A protein surface that mixes greasy side chains with charged ones sets a binder two tasks: to cover the nonpolar part closely, and to accommodate the polar groups around it. The site considered here, on the TrmB C-terminal domain-containing protein, a transcription regulator from Nitrosocosmicus, is such a surface. A helix presents valine, leucine, methionine and tyrosine, while nearby loops and strands add lysine, arginine and acidic residues. All structures and changes in binding described here come from computational prediction, and none is a laboratory measurement.

Target sequence: MKIFEELWNMAIPFAIRKKELEYENKKDTKRITGDSENIQREIEVLTLTCKKDLTMLSSNNFLCLLLNKFSFIKSLSSILQRGISIKILAINVDEYLVKQIASINESLQSIRPIQLGFSNKIGDLNEMIMIFNDKNLLRVNYNQDNLLIAVFSNQEHAVLVQQLMFEKYWNEAES

Starting minibinder, 65 residues: GVSYRIVPRRDPDGNVTFALEMKLDDAERFVPVLFRHIPARDVTPESQARADASLEAVARDQLAN

Predicted structure:
Amino acid sequence: MKIFEELWNMAIPFAIRKKELEYENKKDTKRITGDSENIQREIEVLTLTCKKDLTMLSSNNFLCLLLNKFSFIKSLSSILQRGISIKILAINVDEYLVKQIASINESLQSIRPIQLGFSNKIGDLNEMIMIFNDKNLLRVNYNQDNLLIAVFSNQEHAVLVQQLMFEKYWNEAES
Amino acid sequence: GVSYRIVPRRDPDGNVTFALEMKLDDAERFVPVLFRHIPARDVTPESQARADASLEAVARDQLAN
Repeated sequence: MKIFEELWNMAIPFAIRKKELEYENKKDTKRITGDSENIQREIEVLTLTCKKDLTMLSSNNFLCLLLNKFSFIKSLSSILQRGISIKILAINVDEYLVKQIASINESLQSIRPIQLGFSNKIGDLNEMIMIFNDKNLLRVNYNQDNLLIAVFSNQEHAVLVQQLMFEKYWNEAES
Repeated sequence: GVSYRIVPRRDPDGNVTFALEMKLDDAERFVPVLFRHIPARDVTPESQARADASLEAVARDQLAN
């Protein structure tokens, strides 16, 4: 790790840095507890821990849910300014989503804009699958009572298999 | 390569979840990568067959070059 990157990480708020260390020290699969607002806050914190990339494979409704949150847009903005690669693969073409991402990219004027792709091969996806730094996996969906739930994993083989699935559909969407 | 299986589970309330599980050849266990959820009121042989077929299609996509 370069000395510049270490100094940059020291500027990260202490609560976020503590969470980064917690996830690095423990291999686990666990449910993120709390209400919908708490789950969205956890997504924002995990996003801020990104040092390499963020990939999102999601149904359009979950993407809209998150991208309508100003605090999440701020988190994305922060990591884009640090040169983090962000790839979003949605399951249906949606002009509002395209315009929303374009607006974010324009407002940030970053060198590495958010990449948005579409794939119709996944079918009835009713969840959002996020991979942070190729190491942390978050799966978000609704339980039977239509309450938001999230499951976190940093188990290496779970993350790798999920990343391979993302890459397969991502490469097909762009070609 | 990669192996897969599709695992249905029923909870006590009668809801059914189908999981697509995958395993790399050198890994020790299968892990879930996608789910289809069927609320108890919607569980039928037809809805279960659709969930299974949907995950089977994804599995075949993932195994194709």

The binder meets the site mainly through its second and third strands and its helix. Each mutant is compared with the template, the best design up to that point, which is initially the starting sequence. Changes are always in the binder, and residues numbered above 65 always belong to the target.

## Mutant 1: R36F and D61E

Predicted affinity for the R36F, D61E mutant falls sharply, and no reliable bound structure emerges. In the template, R36 on the third strand hydrogen-bonds to the backbone of target I122 and rests against D124, while D61 on the helix hydrogen-bonds to Y169. Phenylalanine has no side-chain donor, and glutamate carries its carboxylate farther out, so either change could be responsible.

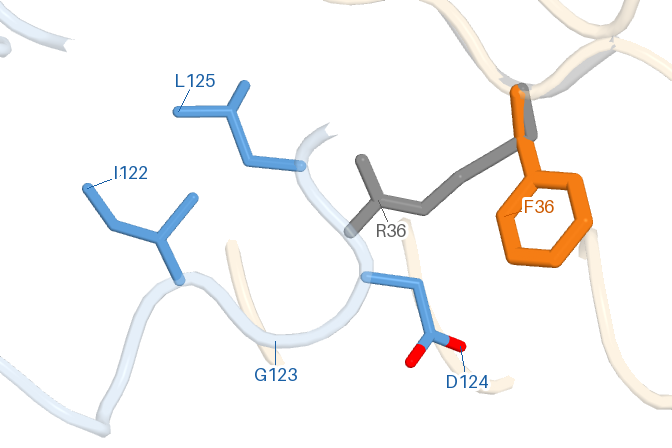
R36F laid onto the template's pose near target I122, G123, D124 and L125, with the old side chain gray, the new one orange and target residues blue. These views use one predicted model apiece and draw its polar contacts as dashes; only those that persist from model to model count as bonds in the text.

## Mutant 2: R36N and V58I

Combining R36N with V58I weakens predicted affinity and leaves the pose uncertain. Asparagine is polar but may be too short to reach the target loop as arginine does. Isoleucine adds bulk where the binder's helix already touches target I122 and Y169. The two effects cannot be separated.

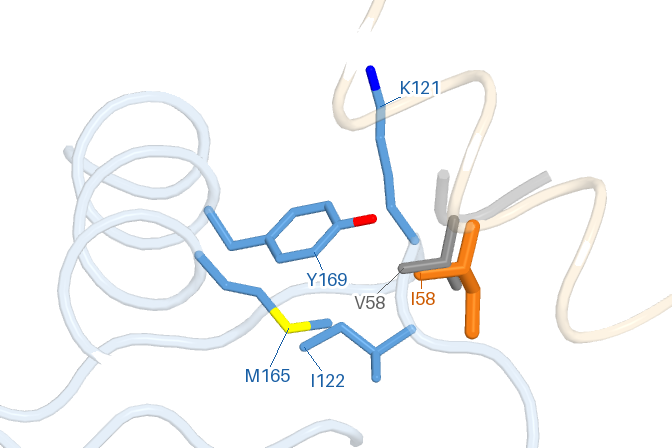
V58I beside target K121, I122, M165 and Y169.

## Mutant 3: L34I and D61Q

Modelled binding for L34I with D61Q is far weaker than for the template, with no trustworthy pose. L34 on the third strand lies against target I122 and M165, and isoleucine moves its branch point nearer the backbone. Glutamine lengthens and neutralizes the side chain that hydrogen-bonds to Y169. This mutant alone cannot apportion the loss.

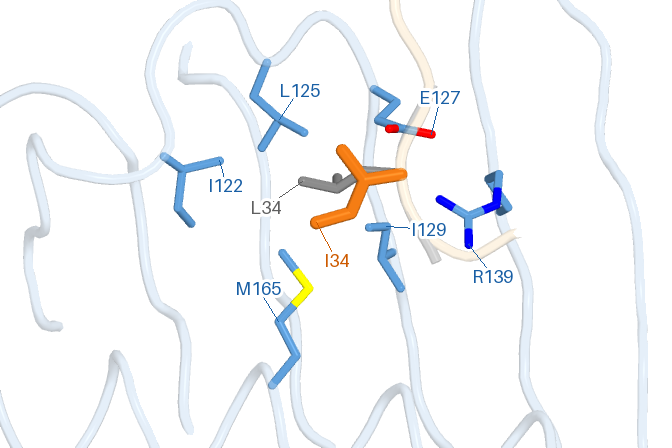
L34I laid onto the template's pose among target I122, L125, I129 and M165.

## Mutant 4: F35Y

For F35Y, the prediction is essentially no change in binding. Both rings lie against target R139, and the added hydroxyl finds no new partner. The template keeps phenylalanine.

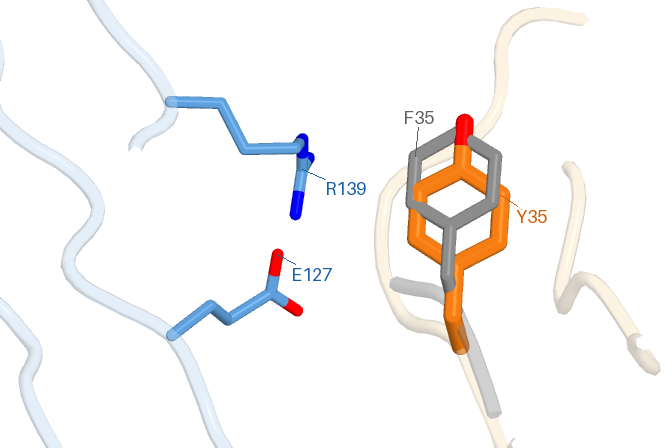
F35Y next to target E127 and R139.

## Mutant 5: L34V

Predicted affinity drops steeply with L34V, and the binder can no longer be placed with confidence. Valine is one carbon smaller than leucine, and it probably leaves too much space unfilled beside target I122 and M165.

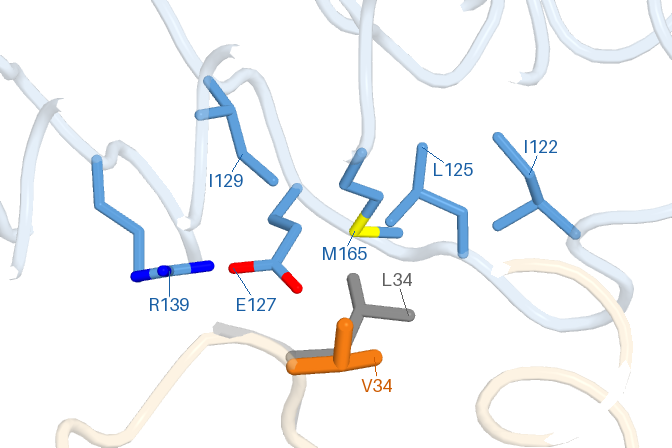
L34V laid onto the template's pose near target I122, L125, I129 and M165.

## Mutant 6: V58F and D61E

Together, V58F and D61E greatly weaken computed affinity, and the model settles on no pose. A phenyl ring may crowd target I122 and Y169, where valine fits, and the longer acid may disturb the hydrogen bond to Y169. Glutamate at 61 recurs in a large loss, though again with a companion change.

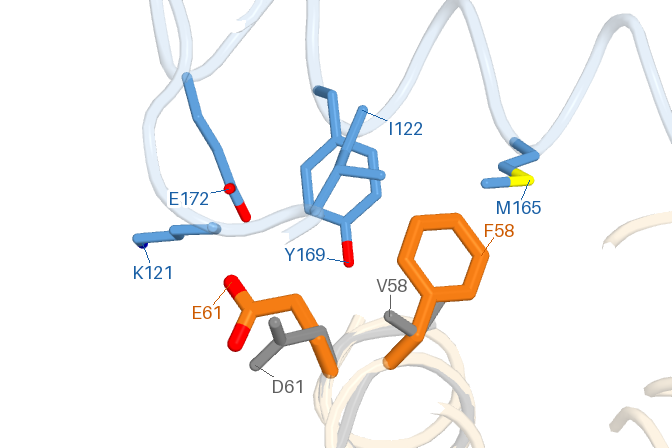
V58F and D61E laid onto the template's pose by target K121, I122, Y169 and E172.

## Mutant 7: L34I

Predicted binding strength for L34I alone is about level with the template, which keeps leucine. Isoleucine holds the contact with target M165 but gives up I122. Since valine is costly here, side-chain volume seems to matter more than branching or the I122 contact itself. The result also implicates D61Q, alone or in combination, in the loss seen for mutant 3.

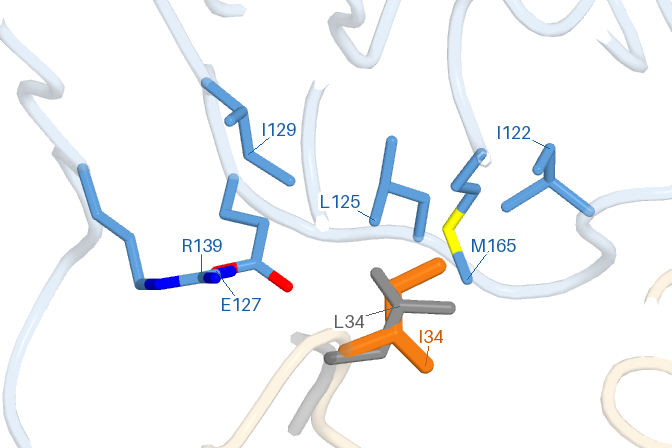
L34I among target I122, L125, I129 and M165.

## Mutant 8: V33E

V33E is expected to bind much worse, and it yields no dependable structure. In the template, V33 on the third strand covers target V161 and M165 and makes backbone-mediated hydrogen bonds with R139 and Q162. Burying a carboxylate against that nonpolar surface probably costs more than any attraction to R139 could repay.

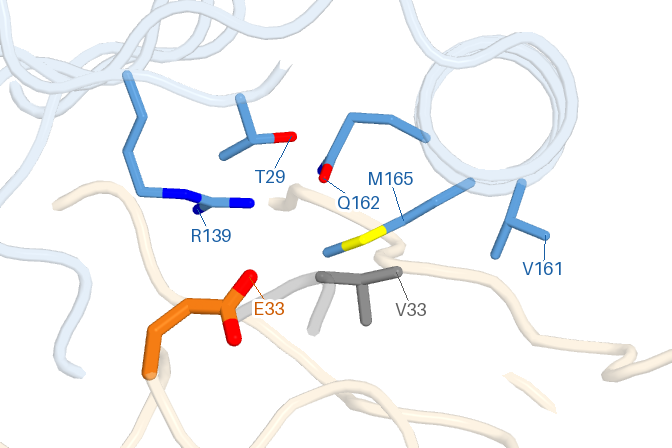
V33E laid onto the template's pose near target R139, V161, Q162 and M165.

## Mutant 9: N15T

Predicted affinity for N15T stays about the same. On the second strand, asparagine touches target Q144, and threonine hydrogen-bonds to it instead. A polar bond at a loop may do little more than replace one to water. The change is not kept.

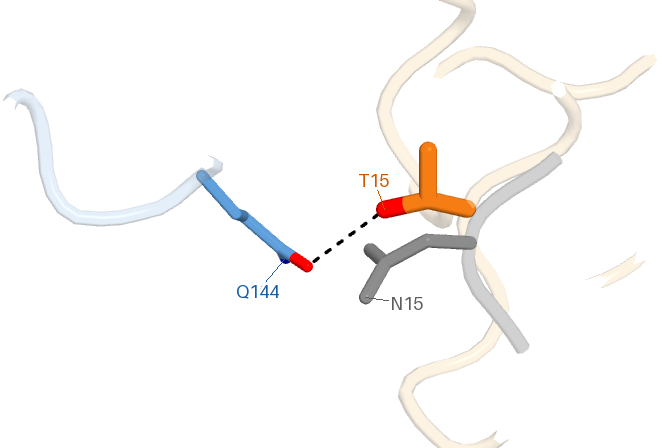
N15T beside target Q144.

## Mutant 10: Q62Y

Q62Y greatly improves predicted affinity, and the mutant becomes the template. Like glutamine, tyrosine at this helix position lies on target M165 and K168, but its ring plausibly covers the methionine and the lysine's hydrocarbon stem more fully. A backbone hydrogen bond with Y169 also appears.

The surroundings adjust as well. Binder M22 reaches M165, and D61 gains a salt bridge with K121, although it also approaches the like-charged E172. V58 and D61 both cease to pack against Y169. The benefit may therefore reflect this reseating as well as the ring.

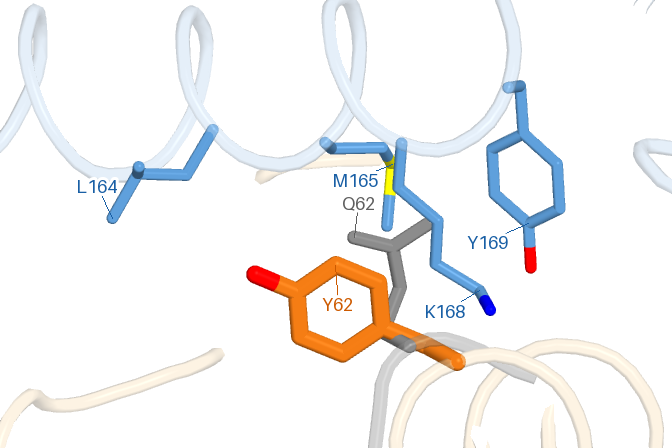
Q62Y against target L164, M165, K168 and Y169.

## Mutant 11: F35L

Computed binding for F35L is on a par with the template. Leucine still touches target R139 and adds packing and a backbone hydrogen bond with E127. Elsewhere, binder H37 hydrogen-bonds to N141, while D61 loses a backbone bond with K168. Position 35 appears not to need a ring, but the change is not adopted here.

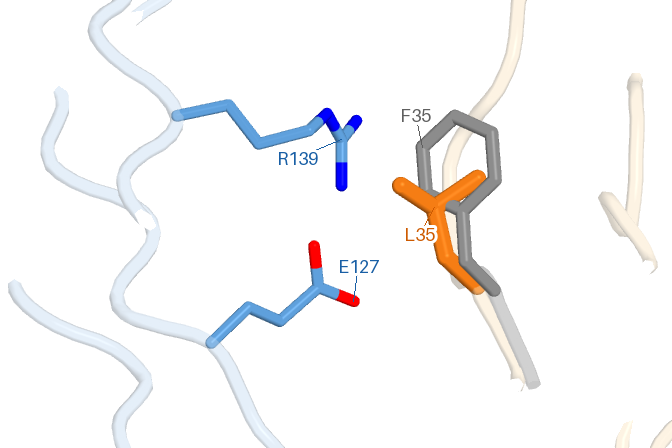
F35L next to target E127 and R139.

## Mutant 12: V31H and F35L

V31H with F35L is predicted to bind better, and both changes enter the template. Histidine on the third strand stays against target H157 and A158 but loses valine's contact with V161, and L35 again engages E127 and R139. Binder D26 gains a hydrogen bond to H157, while backbone bonds from binder R29 to H157 and from D61 to K168 disappear.

Because F35L alone is neutral, the gain points to V31H, at least alongside L35. A polar ring may suit this partly polar end of the target helix.

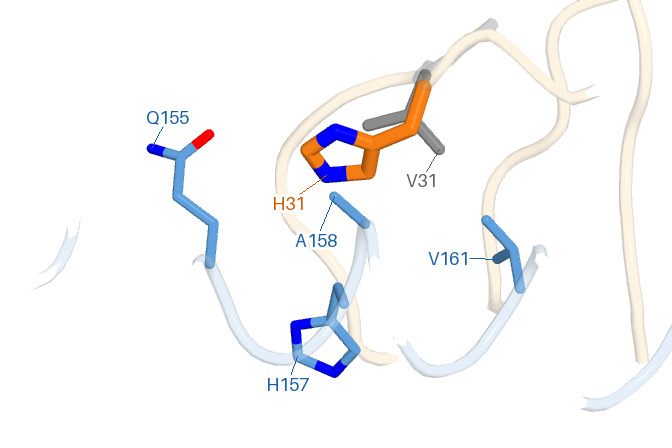
V31H near target Q155, H157, A158 and V161.

## Mutant 13: Y4F

Predicted affinity rises with Y4F, which is carried forward. Tyrosine on the first strand has no consistent target contact, and phenylalanine only grazes M165. Binder V58 regains its packing on Y169, while the D26 bond to H157 and the Y62 backbone bond with Y169 are lost. These contacts do not readily explain the gain, although removing a hydroxyl near a nonpolar patch may help.

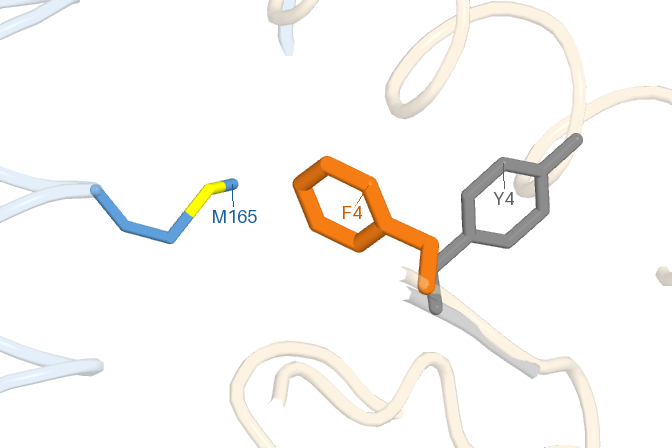
Y4F near target M165.

## Mutant 14: D61E and Y62F

Pairing D61E with Y62F weakens modelled affinity, so the template stands. Glutamate keeps the salt bridge with target K121 and remains close to E172, but the hydrogen bond to Y169 is gone. Phenylalanine still covers M165 and K168 and adds L164. The lost bond is a plausible cause, yet the missing hydroxyl at 62 cannot be excluded.

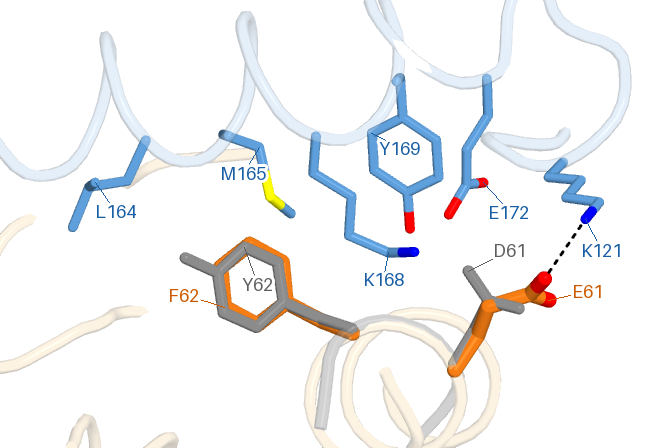
D61E and Y62F among target K121, L164, M165, K168, Y169 and E172.

## Mutant 15: V2A

Expected binding strength for V2A roughly matches the template, which keeps valine. This first-strand residue only brushes target L164. Alanine loses that touch while binder L24 picks up a contact with L164, so little seems to depend on position 2.

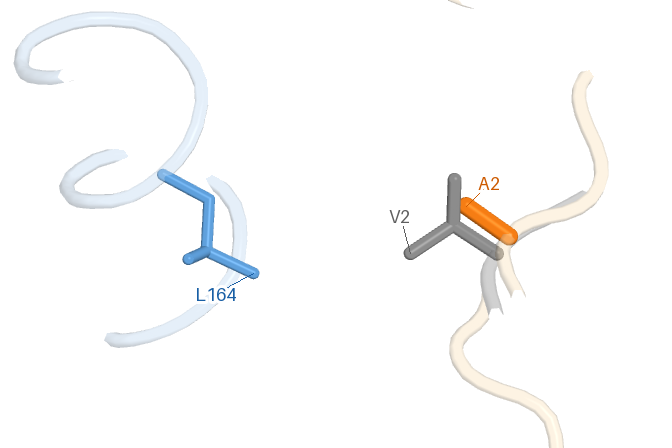
V2A near target L164.

## Mutant 16: R41T

For R41T, the likely result is no change in predicted binding. Neither arginine nor threonine in this binder loop makes a lasting contact with the target, which fits the indifference to size and charge. The template is unaltered.

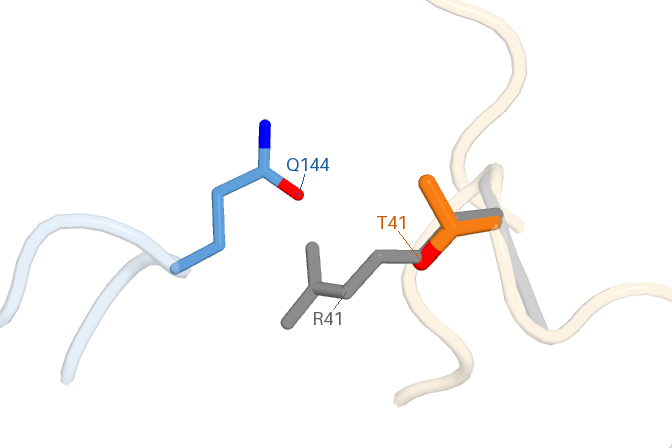
R41T with target Q144 drawn nearby.

## Mutant 17: M22K

Predicted affinity for M22K falls heavily, with no credible pose, and the change is discarded. M22 on the second strand lies over target V161 and M165. Lysine is similarly long and flexible, but it would bring a positive charge onto the nonpolar surface that also seems to reject glutamate at 33.

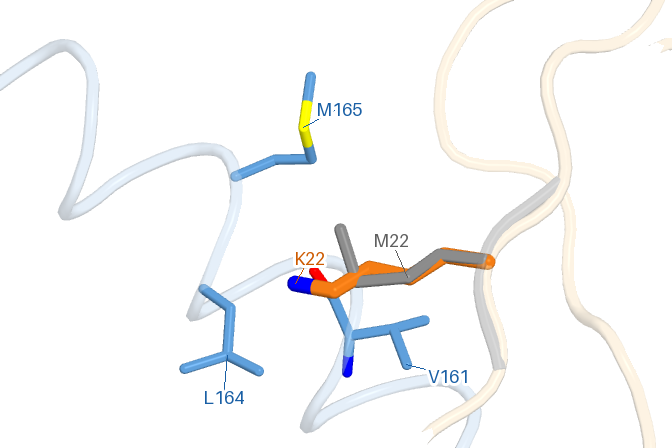
M22K laid onto the template's pose by target V161, L164 and M165.

## The final design and its site

The best design is mutant 13, which carries Y4F, V31H, F35L and Q62Y. Its modelled interface is confident, and it is predicted to bind far better than the starting design.

Final sequence: GVSFRIVPRRDPDGNVTFALEMKLDDAERFHPVLLRHIPARDVTPESQARADASLEAVARDYLAN

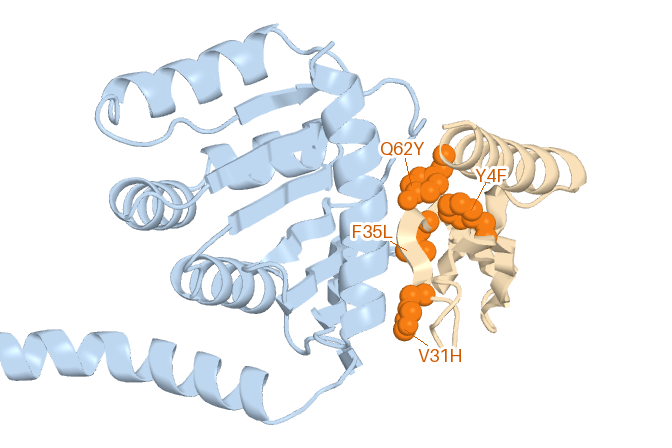
The final complex, with the target pale blue, the binder pale orange and side chains that differ from the start as orange spheres.

The predictions favor a nonpolar cover over target V161 and M165, supplied by binder M22 and V33, with L24 alongside. Position 34 needs a side chain as large as leucine or isoleucine next to M165. Tyrosine at 62, lying across M165 and K168, gives the largest predicted gain. Histidine is favored at 31, against H157 and A158, when paired with L35, and phenylalanine is favored at 4 for less evident reasons.

Around this core, the predictions favor keeping R36, which bonds to the target backbone at I122 and D124, V58 against I122 and Y169, and D61, which pairs with K121 and Y169. Every mutant altering these positions is predicted to bind worse, but each carries a second change, so their individual importance is less certain. Positions 2, 15 and 41 tolerate the changes tried, and 35 accepts phenylalanine, tyrosine or leucine. The clearest things to avoid are a charge at 22 or 33 and a smaller side chain at 34.